A leucine at the end of a helix, flanked in sequence by glutamates, was the most distinctive residue of this site: a greasy side chain in charged surroundings. It belonged to the target, the disulfide bond reductase DsbH from Kordia, and the binder was a nanobody. Every structure and change in binding described here was computed, and none was measured.

Target: MKFFTTLVFSVFLLCNLHAQKEGKHVKTDSHNLRWYLDYQKAKKVSTELEKPMLLFFTGSDWCGACIELEKNYFSKSAFIKLAEKFVLVELDFPRNEKILRKDYIDDYMMLRKKYNAKGFPTVILLDDLGNVIGRVSGYRGKNTKRIYTNLIKAALEAIL

Starting nanobody: QVKLQESGGGLVQPGESLTLSCAVSVRRFSKKNLGWYRQAPGKQREMVASINSDGTTKYLDSVKGRFTVSRDNTKNTVKLQMNSLKPEDTAIYYCNAFLRADGYSSNYWGQGTQVTVSS

Structure prediction before any mutation:
């Protein structure tokens, strides 16, 4: 009986930490990666930590390839281990206005134009100075893990 | 590329002094917080001394008054002056540079230098 009470308190503490991470500026995904929604805050953190950024251009409610990329690659340990080395930013362009991030969409549109992210998904890798150190677009089927992982590793090695 | 290289370790008698030095090849050295950690066999690595980018220092209680950390932003070095050395100071000493933001930290480590104080 006392172990159930302790477990309940542990869950409560995790929920509190989870709620803080899912605030207005940042969300935590189901694999404990933090995705910044606020690009300006992410850029400041990247500069202050001297840590590269990963920009993920997506359409959460319409982009089938984006959903496949998240399901089949972003959820896997190969990505998660590499993603921990980045300040992650989700730039969502939904069709449903009820889920549109109105406070951030102007920044998202500016970034889409700046990096010429015409197709989704697009992943742009930036160093902490804002220089592009890699880009990859699309879901590549069975080649997705190899193509994305090799690009991300090469980008990280180039800035070491 | 980032590189931290310690020097100045060695074998000494109790009561003697050593100066450890670390050459820190990093961008924006003056913005880094710097530290010295040590690890004795079978023990966890522990902070010995730190000096922040603003010059604020902190010390492990057991070394206060004997050890002094300093930084030179012109030469990109951090030093640890170790006076009145005791056998319990025997450890591998590691140079550290770090940054903090938004609850996270970035850390850079040297490979360490051995300090041995004979009993």
């Amino acid at each position: 009986m006392k172990f159930f009470t302790t477990l309940v308190f542990s869950v409560f503490l995790l929920c509190n930490l989870h709620a803080q991470k899912e605030g207005k500026h940042v969300k935590t995904d189901s694999h404990n990666l933090r995705w910044y929604l606020d690009y300006q805050k992410a850029k400041k953190v990247s500069t202050e930590l001297e840590k590269p950024m990963l920009l993920f251009f997506t359409g959460s409610d319409w982009c089938g390839a984006c959903i496949e990329l998240e399901k089949n690659y972003f959820s896997k340990s190969a990505f998660i281990k590499l993603a921990e080395k980045f300040v992650l930013v989700e730039l969502d362009f939904p069709r449903n206005e009820k889920i549109l991030r109105k406070d951030y969409i102007d920044d998202y549109m500016m970034l889409r134009k700046k990096y010429n992210a015409k197709g989704f998904p697009t992943v742009i890798l930036l160093d902490d100075l804002g220089n592009v150190i890699g880009r990859v677009s699309g879901y590549r089927g069975k080649n997705t893990k190899r193509i994305y992982t090799n690009l991300i590793k090469a980008a990280l090695e180039a800035i070491l | 590329q980032v590189k931290l290289q310690e020097s100045g370790g060695g074998l000494v008698q109790p009561g003697e002094s050593l100066t450890l030095s670390c050459a820190v090849s990093v961008r924006r050295f003056s913005k880094k917080n710097l530290g010295w950690y040590r690890q004795a066999p079978g023990k966890q690595r522990e902070m010995v001394a730190s000096i922040n980018s603003d010059g604020t220092t902190k010390y492990l209680d057991s070394v206060k008054g004997r050890f002094t950390v300093s930084r030179d932003n012109t030469k990109n070095t951090v030093k640890l002056q170790m006076n009145s050395l005791k056998p319990e100071d025997t450890a591998i000493y590691y140079c550290n540079a770090f940054l903090r933001a938004d609850g996270y930290s970035s850390n850079y480590w040297g490979q360490g230098t051995q300090v041995t104080v004979s009993s």

With each chain numbered sequentially, rather than by an antibody scheme, that leucine was Leu49. The nanobody's CDR3 lay over it, while CDR1 faced the target's Glu50 and Asp128. Each mutant was made from the running best, initially the starting sequence.

The first mutant combined R28Q and D102G. Arg28 in CDR1 had paired with target Glu50, while Asp102 in CDR3 had formed salt bridges with target Arg34 and Lys41, hydrogen-bonded to Tyr36 and touched Val45. Together the mutations were predicted to disfavor complex formation strongly. No reliable binding geometry emerged, plausibly because both loops had lost charge pairing.

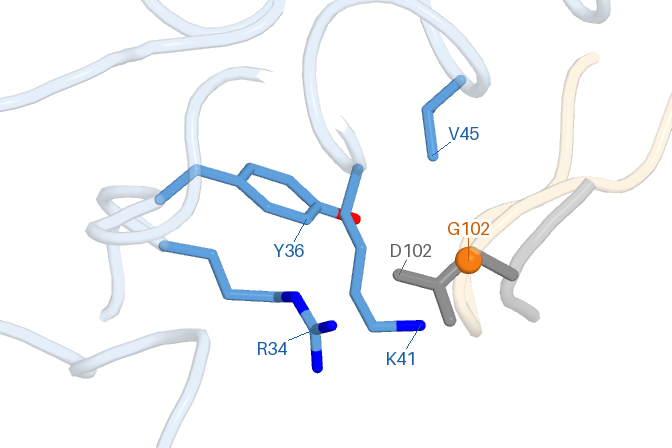
D102G near target Arg34, Tyr36 and Lys41, with the old side chain gray, the new one orange and target residues blue. In every panel, a dashed line is a polar contact in that particular model; the discussion ignores those that don't recur across predictions.

L99V shortened a CDR3 leucine that had rested against target Leu49 and Glu50. It was predicted to make the binder less potent than the running best. The mutant could not be placed with confidence; valine may have lacked the reach.

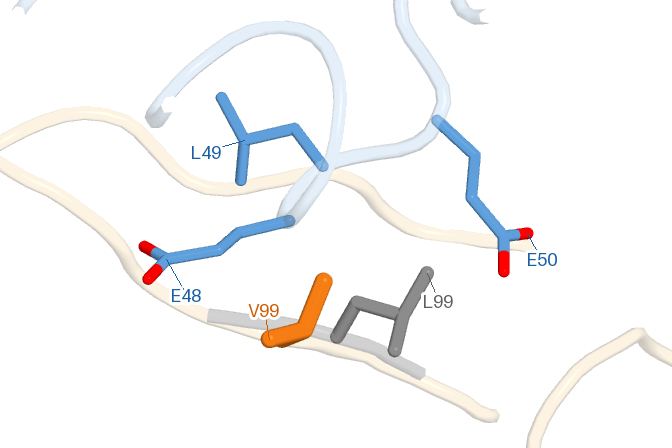
L99V beside target Glu48, Leu49 and Glu50.

A101L enlarged a CDR3 alanine that had sat on the target helix at Val45 and Leu49. Modelled engagement waned. The complex was too uncertain to read contacts from, but leucine may have been too long for the space.

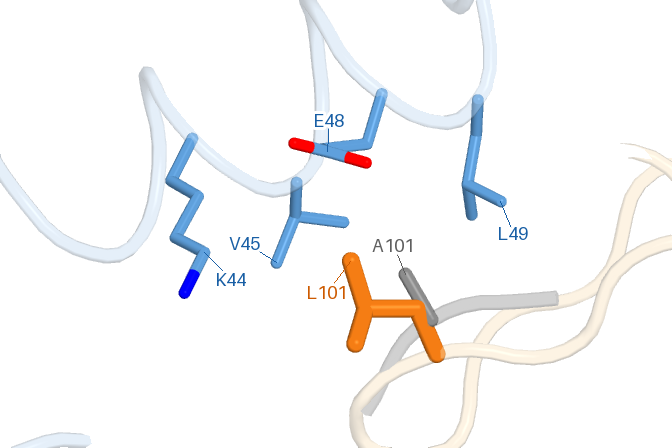
A101L near target Val45, Glu48 and Leu49.

D102E lengthened the acid that had linked target Arg34, Tyr36 and Lys41. This was expected to disfavor complex formation, and the binder's position became uncertain. Since the charge was preserved, the exact placement of the carboxylate probably mattered.

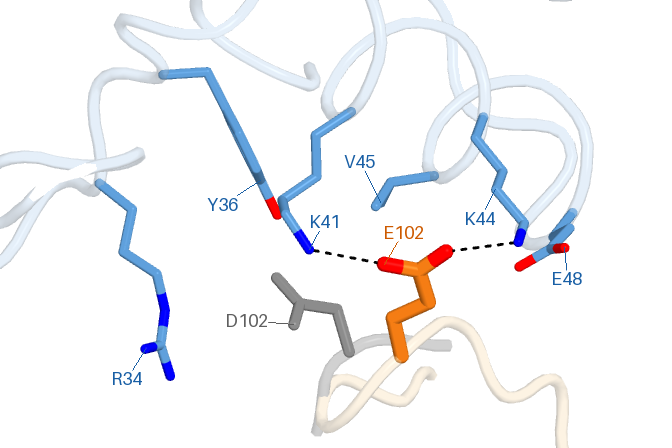
D102E among target Arg34, Tyr36 and Lys41.

D102L and S106D replaced that same aspartate and a CDR3 serine that had hydrogen-bonded to the backbone of target Leu49. Predicted potency fell far below the running best, with no dependable arrangement. Leucine cannot make salt bridges and aspartate lacks serine's hydroxyl donor, so either could have contributed.

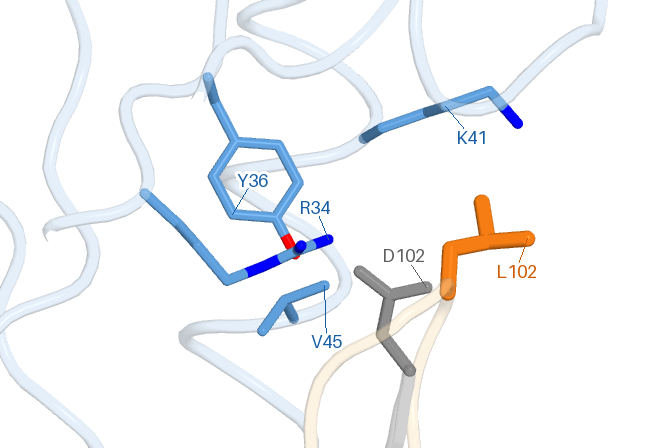
D102L near target Arg34, Tyr36, Lys41 and Val45.

L99R and A101V came together, changing the leucine that had touched target Leu49 and Glu50 and the alanine that had met Val45 and Leu49. Computed engagement waned. With no well-defined complex to inspect, the loss could not be assigned to either mutation.

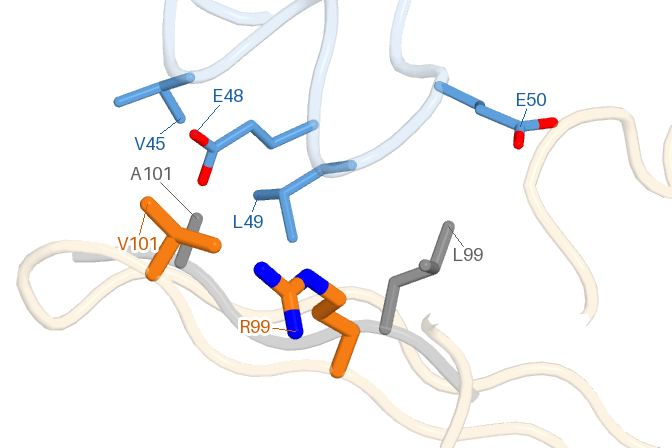
A101V and L99R near target Val45, Glu48, Leu49 and Glu50.

L99F put a ring where leucine had touched target Leu49 and Glu50, and D102N, made with it, neutralized the partner of target Arg34 and Lys41. The pair was predicted to disfavor complex formation sharply, leaving no trustworthy structure. Lost charge was a reasonable suspect, though the ring's effect could not be separated from it.

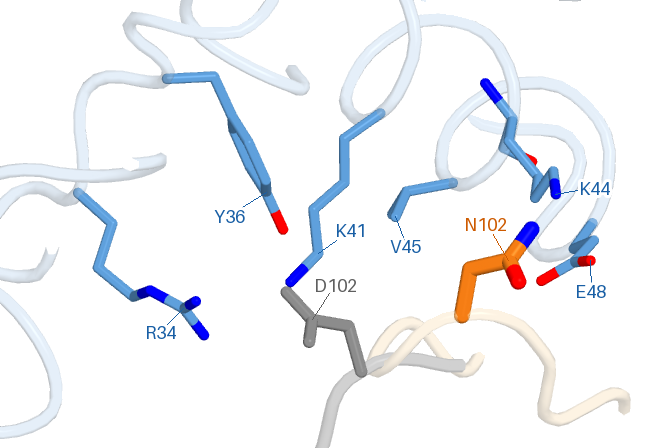
D102N, laid onto the earlier design's pose, near target Arg34, Tyr36 and Lys41.

Y104D replaced a CDR3 tyrosine that had leaned on target Arg34 and hydrogen-bonded to it. The mutation was predicted to make the binder more potent and was carried forward. Asp104 touched target Leu49 and formed a salt bridge with Lys51, while binder Arg27 gained packing against target Glu50, and binder Asp102 against target Tyr36. A smaller residue may have let the loop settle better.

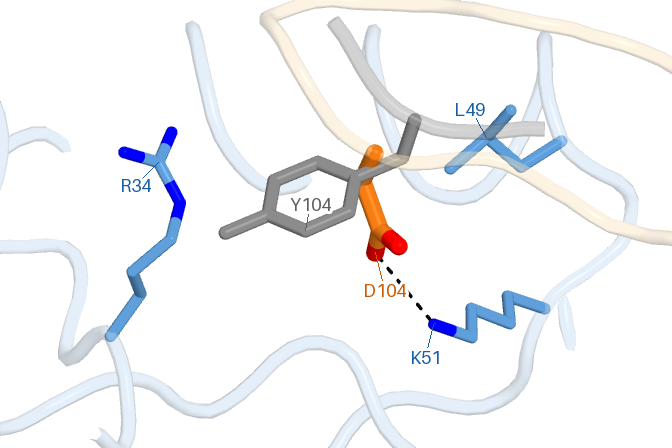
Y104D among target Arg34, Leu49 and Lys51.

L99R, now on its own, put a positive charge where leucine had lain against target Leu49 and Glu50. Modelled engagement persisted about unchanged, and Leu99 stayed. Arg99 still touched target Leu49 and added a salt bridge to Glu48, but binder Arg28 lost its bridge to target Glu50, so gains and losses may have cancelled.

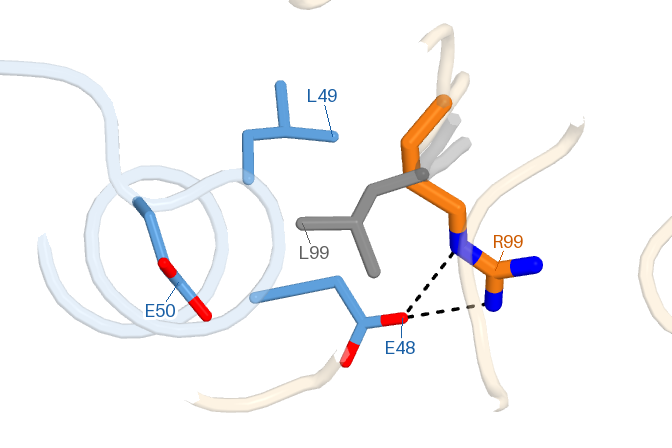
L99R beside target Glu48, Leu49 and Glu50.

R27G removed a CDR1 side chain that had formed salt bridges with both target Glu50 and Asp128. It was expected to disfavor complex formation strongly. Glycine made no lasting contact with the target, and neighboring Arg28 stopped packing against target Glu50. The arginine had probably anchored CDR1 by spanning the two acidic loops.

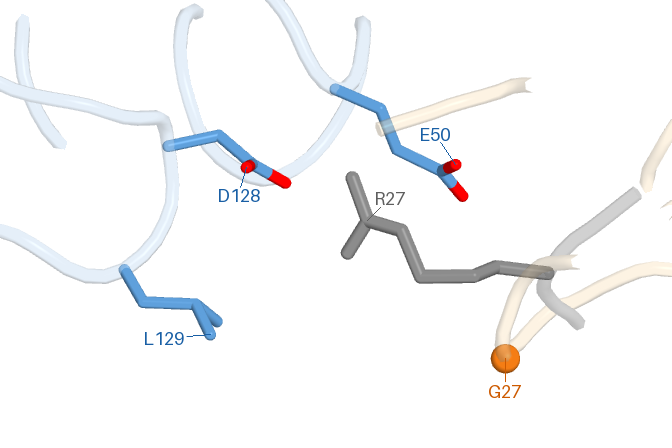
R27G near target Glu50, Asp128 and Leu129.

S106A took away the hydroxyl that had bonded to the backbone of target Leu49. Predicted potency dropped below the running best. Alanine only grazed that leucine, which suggested that the hydrogen bond had helped hold CDR3 at the end of the helix.

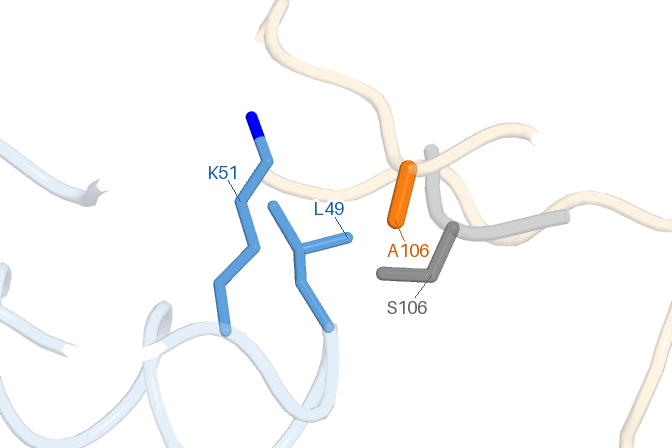
S106A beside target Leu49 and Lys51.

K32W and S105A replaced a CDR1 lysine that had paired with target Glu50 and a CDR3 serine that had only brushed target Leu49 and Lys51. Computed engagement intensified, and both were carried forward. Trp32 lay against target Leu49, Ala105 made a backbone hydrogen bond to target Lys51, and the binder's first two residues picked up contacts with target Glu50, Ile159 and Leu160. Binder Arg28 and Leu99 let go of target Glu50. Covering the leucine with a large ring may have outweighed the lost salt bridges, but neither mutation was tested alone.

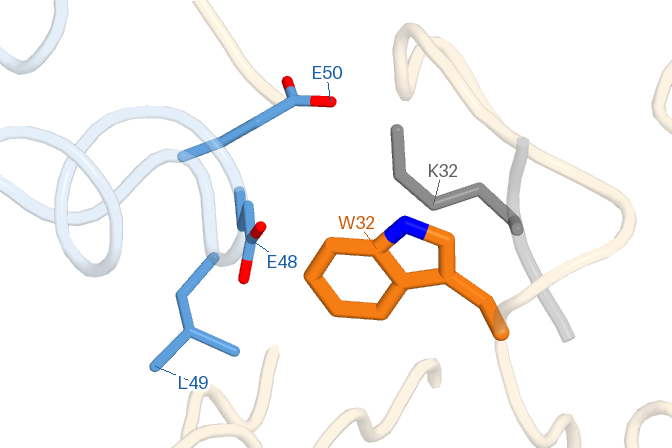
K32W near target Glu48, Leu49 and Glu50.

R27H and S106F changed the arginine that by now held target Glu50, Asp128 and the backbone of Thr47, along with the serine bonded to target Leu49. They were predicted to disfavor complex formation heavily, and the binder found no convincing placement. Histidine is shorter than arginine and mostly neutral, and phenylalanine has no hydroxyl, so both were plausible causes.

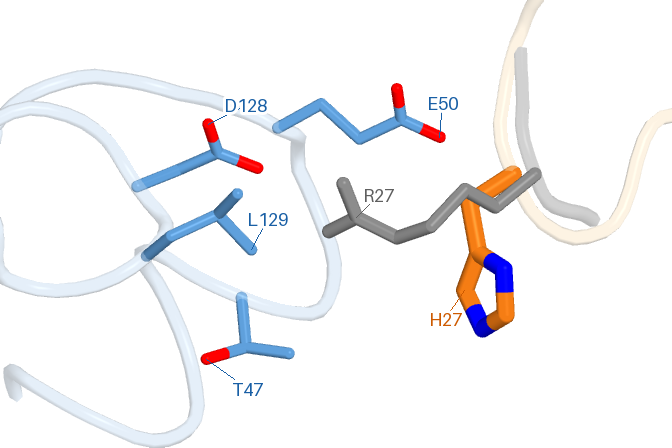
R27H, laid onto the earlier design's pose, near target Thr47, Glu50 and Asp128.

V26K swapped a CDR1 valine that had rested on target Glu50 for lysine. It was expected to render the binder less potent. Lys26 did form a salt bridge with that glutamate, but binder Arg27 lost its own, so the new charge appeared to compete with a better-placed neighbor.

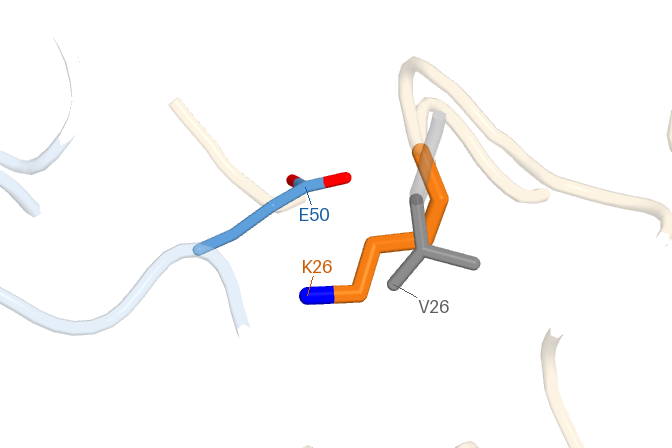
V26K beside target Glu50.

D104Y restored the original tyrosine where aspartate had touched target Leu49 and paired with Lys51. Modelled engagement waned. The ring contacted target Arg34, Tyr36, Val45, Lys51 and Val87, yet binder Gly103 lost a backbone hydrogen bond to target Arg34, and binder Asp102 its packing against target Lys41. The bulk may have shifted the loop tip out of position.

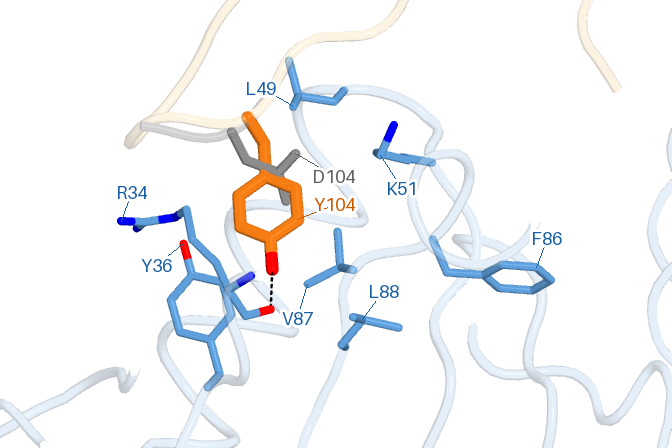
D104Y among target Arg34, Tyr36, Leu49, Lys51 and Val87.

D104V exchanged the same aspartate, the partner of target Lys51, for a small hydrophobic residue. Complex formation was predicted to be essentially unaffected, and Asp104 stayed. Valine nestled among target Tyr36, Val45, Leu49 and Lys51. That packing probably made up for the missing salt bridge and for the Gly103 hydrogen bond, which was lost here too.

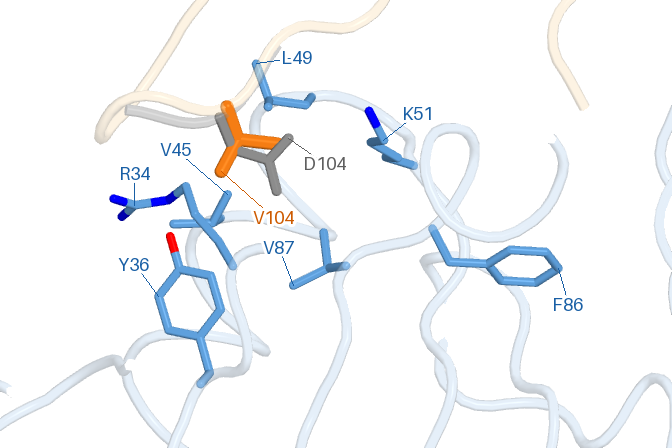
D104V among target Tyr36, Val45, Leu49 and Lys51.

R27W put an aromatic side chain in place of the arginine spanning target Thr47, Glu50 and Asp128. Predicted potency was far lower than for the running best, and the binding geometry became unreliable. Size apparently could not substitute for a long, positively charged side chain.

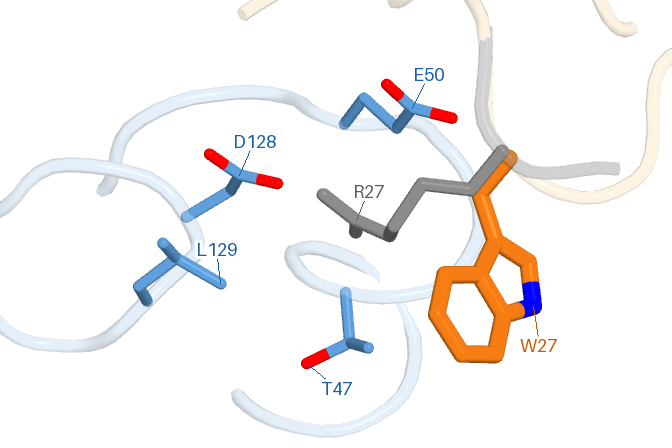
R27W, laid onto the earlier design's pose, near target Thr47, Glu50 and Asp128.

A101V, this time alone, added two methyl groups to the alanine touching target Leu49. Computed engagement intensified, and the mutation was kept. Val101 reached both target Val45 and Leu49, while binder Arg28 gained contact with target Glu48 and binder Asp102 came off target Val45. Valine probably filled a shallow space for which leucine was too long, although A101L and the pairing with L99R had both been tested in the starting background.

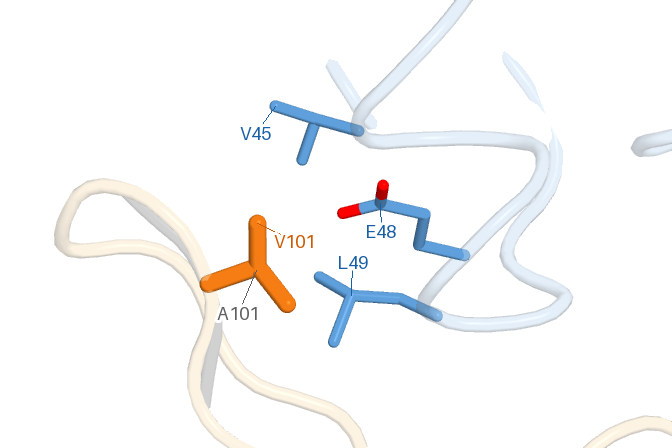
A101V near target Val45, Glu48 and Leu49.

That mutant was the best overall. It carried K32W, A101V, Y104D and S105A, and was predicted to bind far better than the starting nanobody, with a confidently modelled interface.

Final nanobody: QVKLQESGGGLVQPGESLTLSCAVSVRRFSKWNLGWYRQAPGKQREMVASINSDGTTKYLDSVKGRFTVSRDNTKNTVKLQMNSLKPEDTAIYYCNAFLRVDGDASNYWGQGTQVTVSS

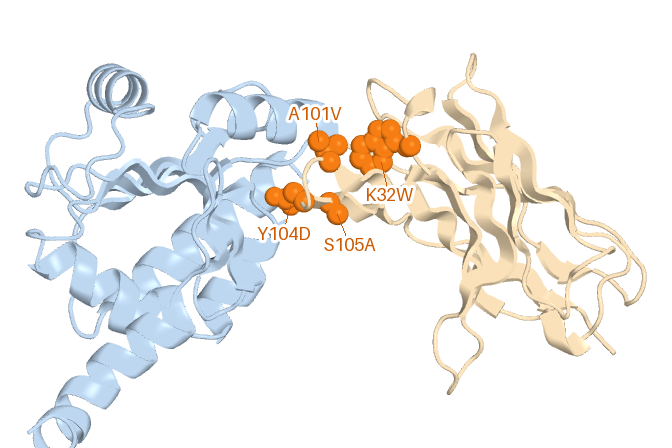
The whole final complex, with the target pale blue, the binder pale orange and side chains that differ from the start as orange spheres.

For this target, the predictions favored a hydrophobic cover over Leu49 between two charged anchors. Binder Arg27 held target Glu50 and Asp128, and binder Asp102 held target Arg34, Tyr36 and Lys41; every mutant that changed either fared worse, even with glutamate at 102. The cover came from binder Trp32, a long side chain at 99 and a compact valine at 101, with the Ser106 hydroxyl securing the target backbone. Position 104 suited a small residue, acidic or hydrophobic, and Ala105 was favored in company with Trp32. The predictions argued against shortening Leu99, putting leucine at 101 or tyrosine at 104, removing the hydroxyl at 106, and adding a competing positive charge at 26.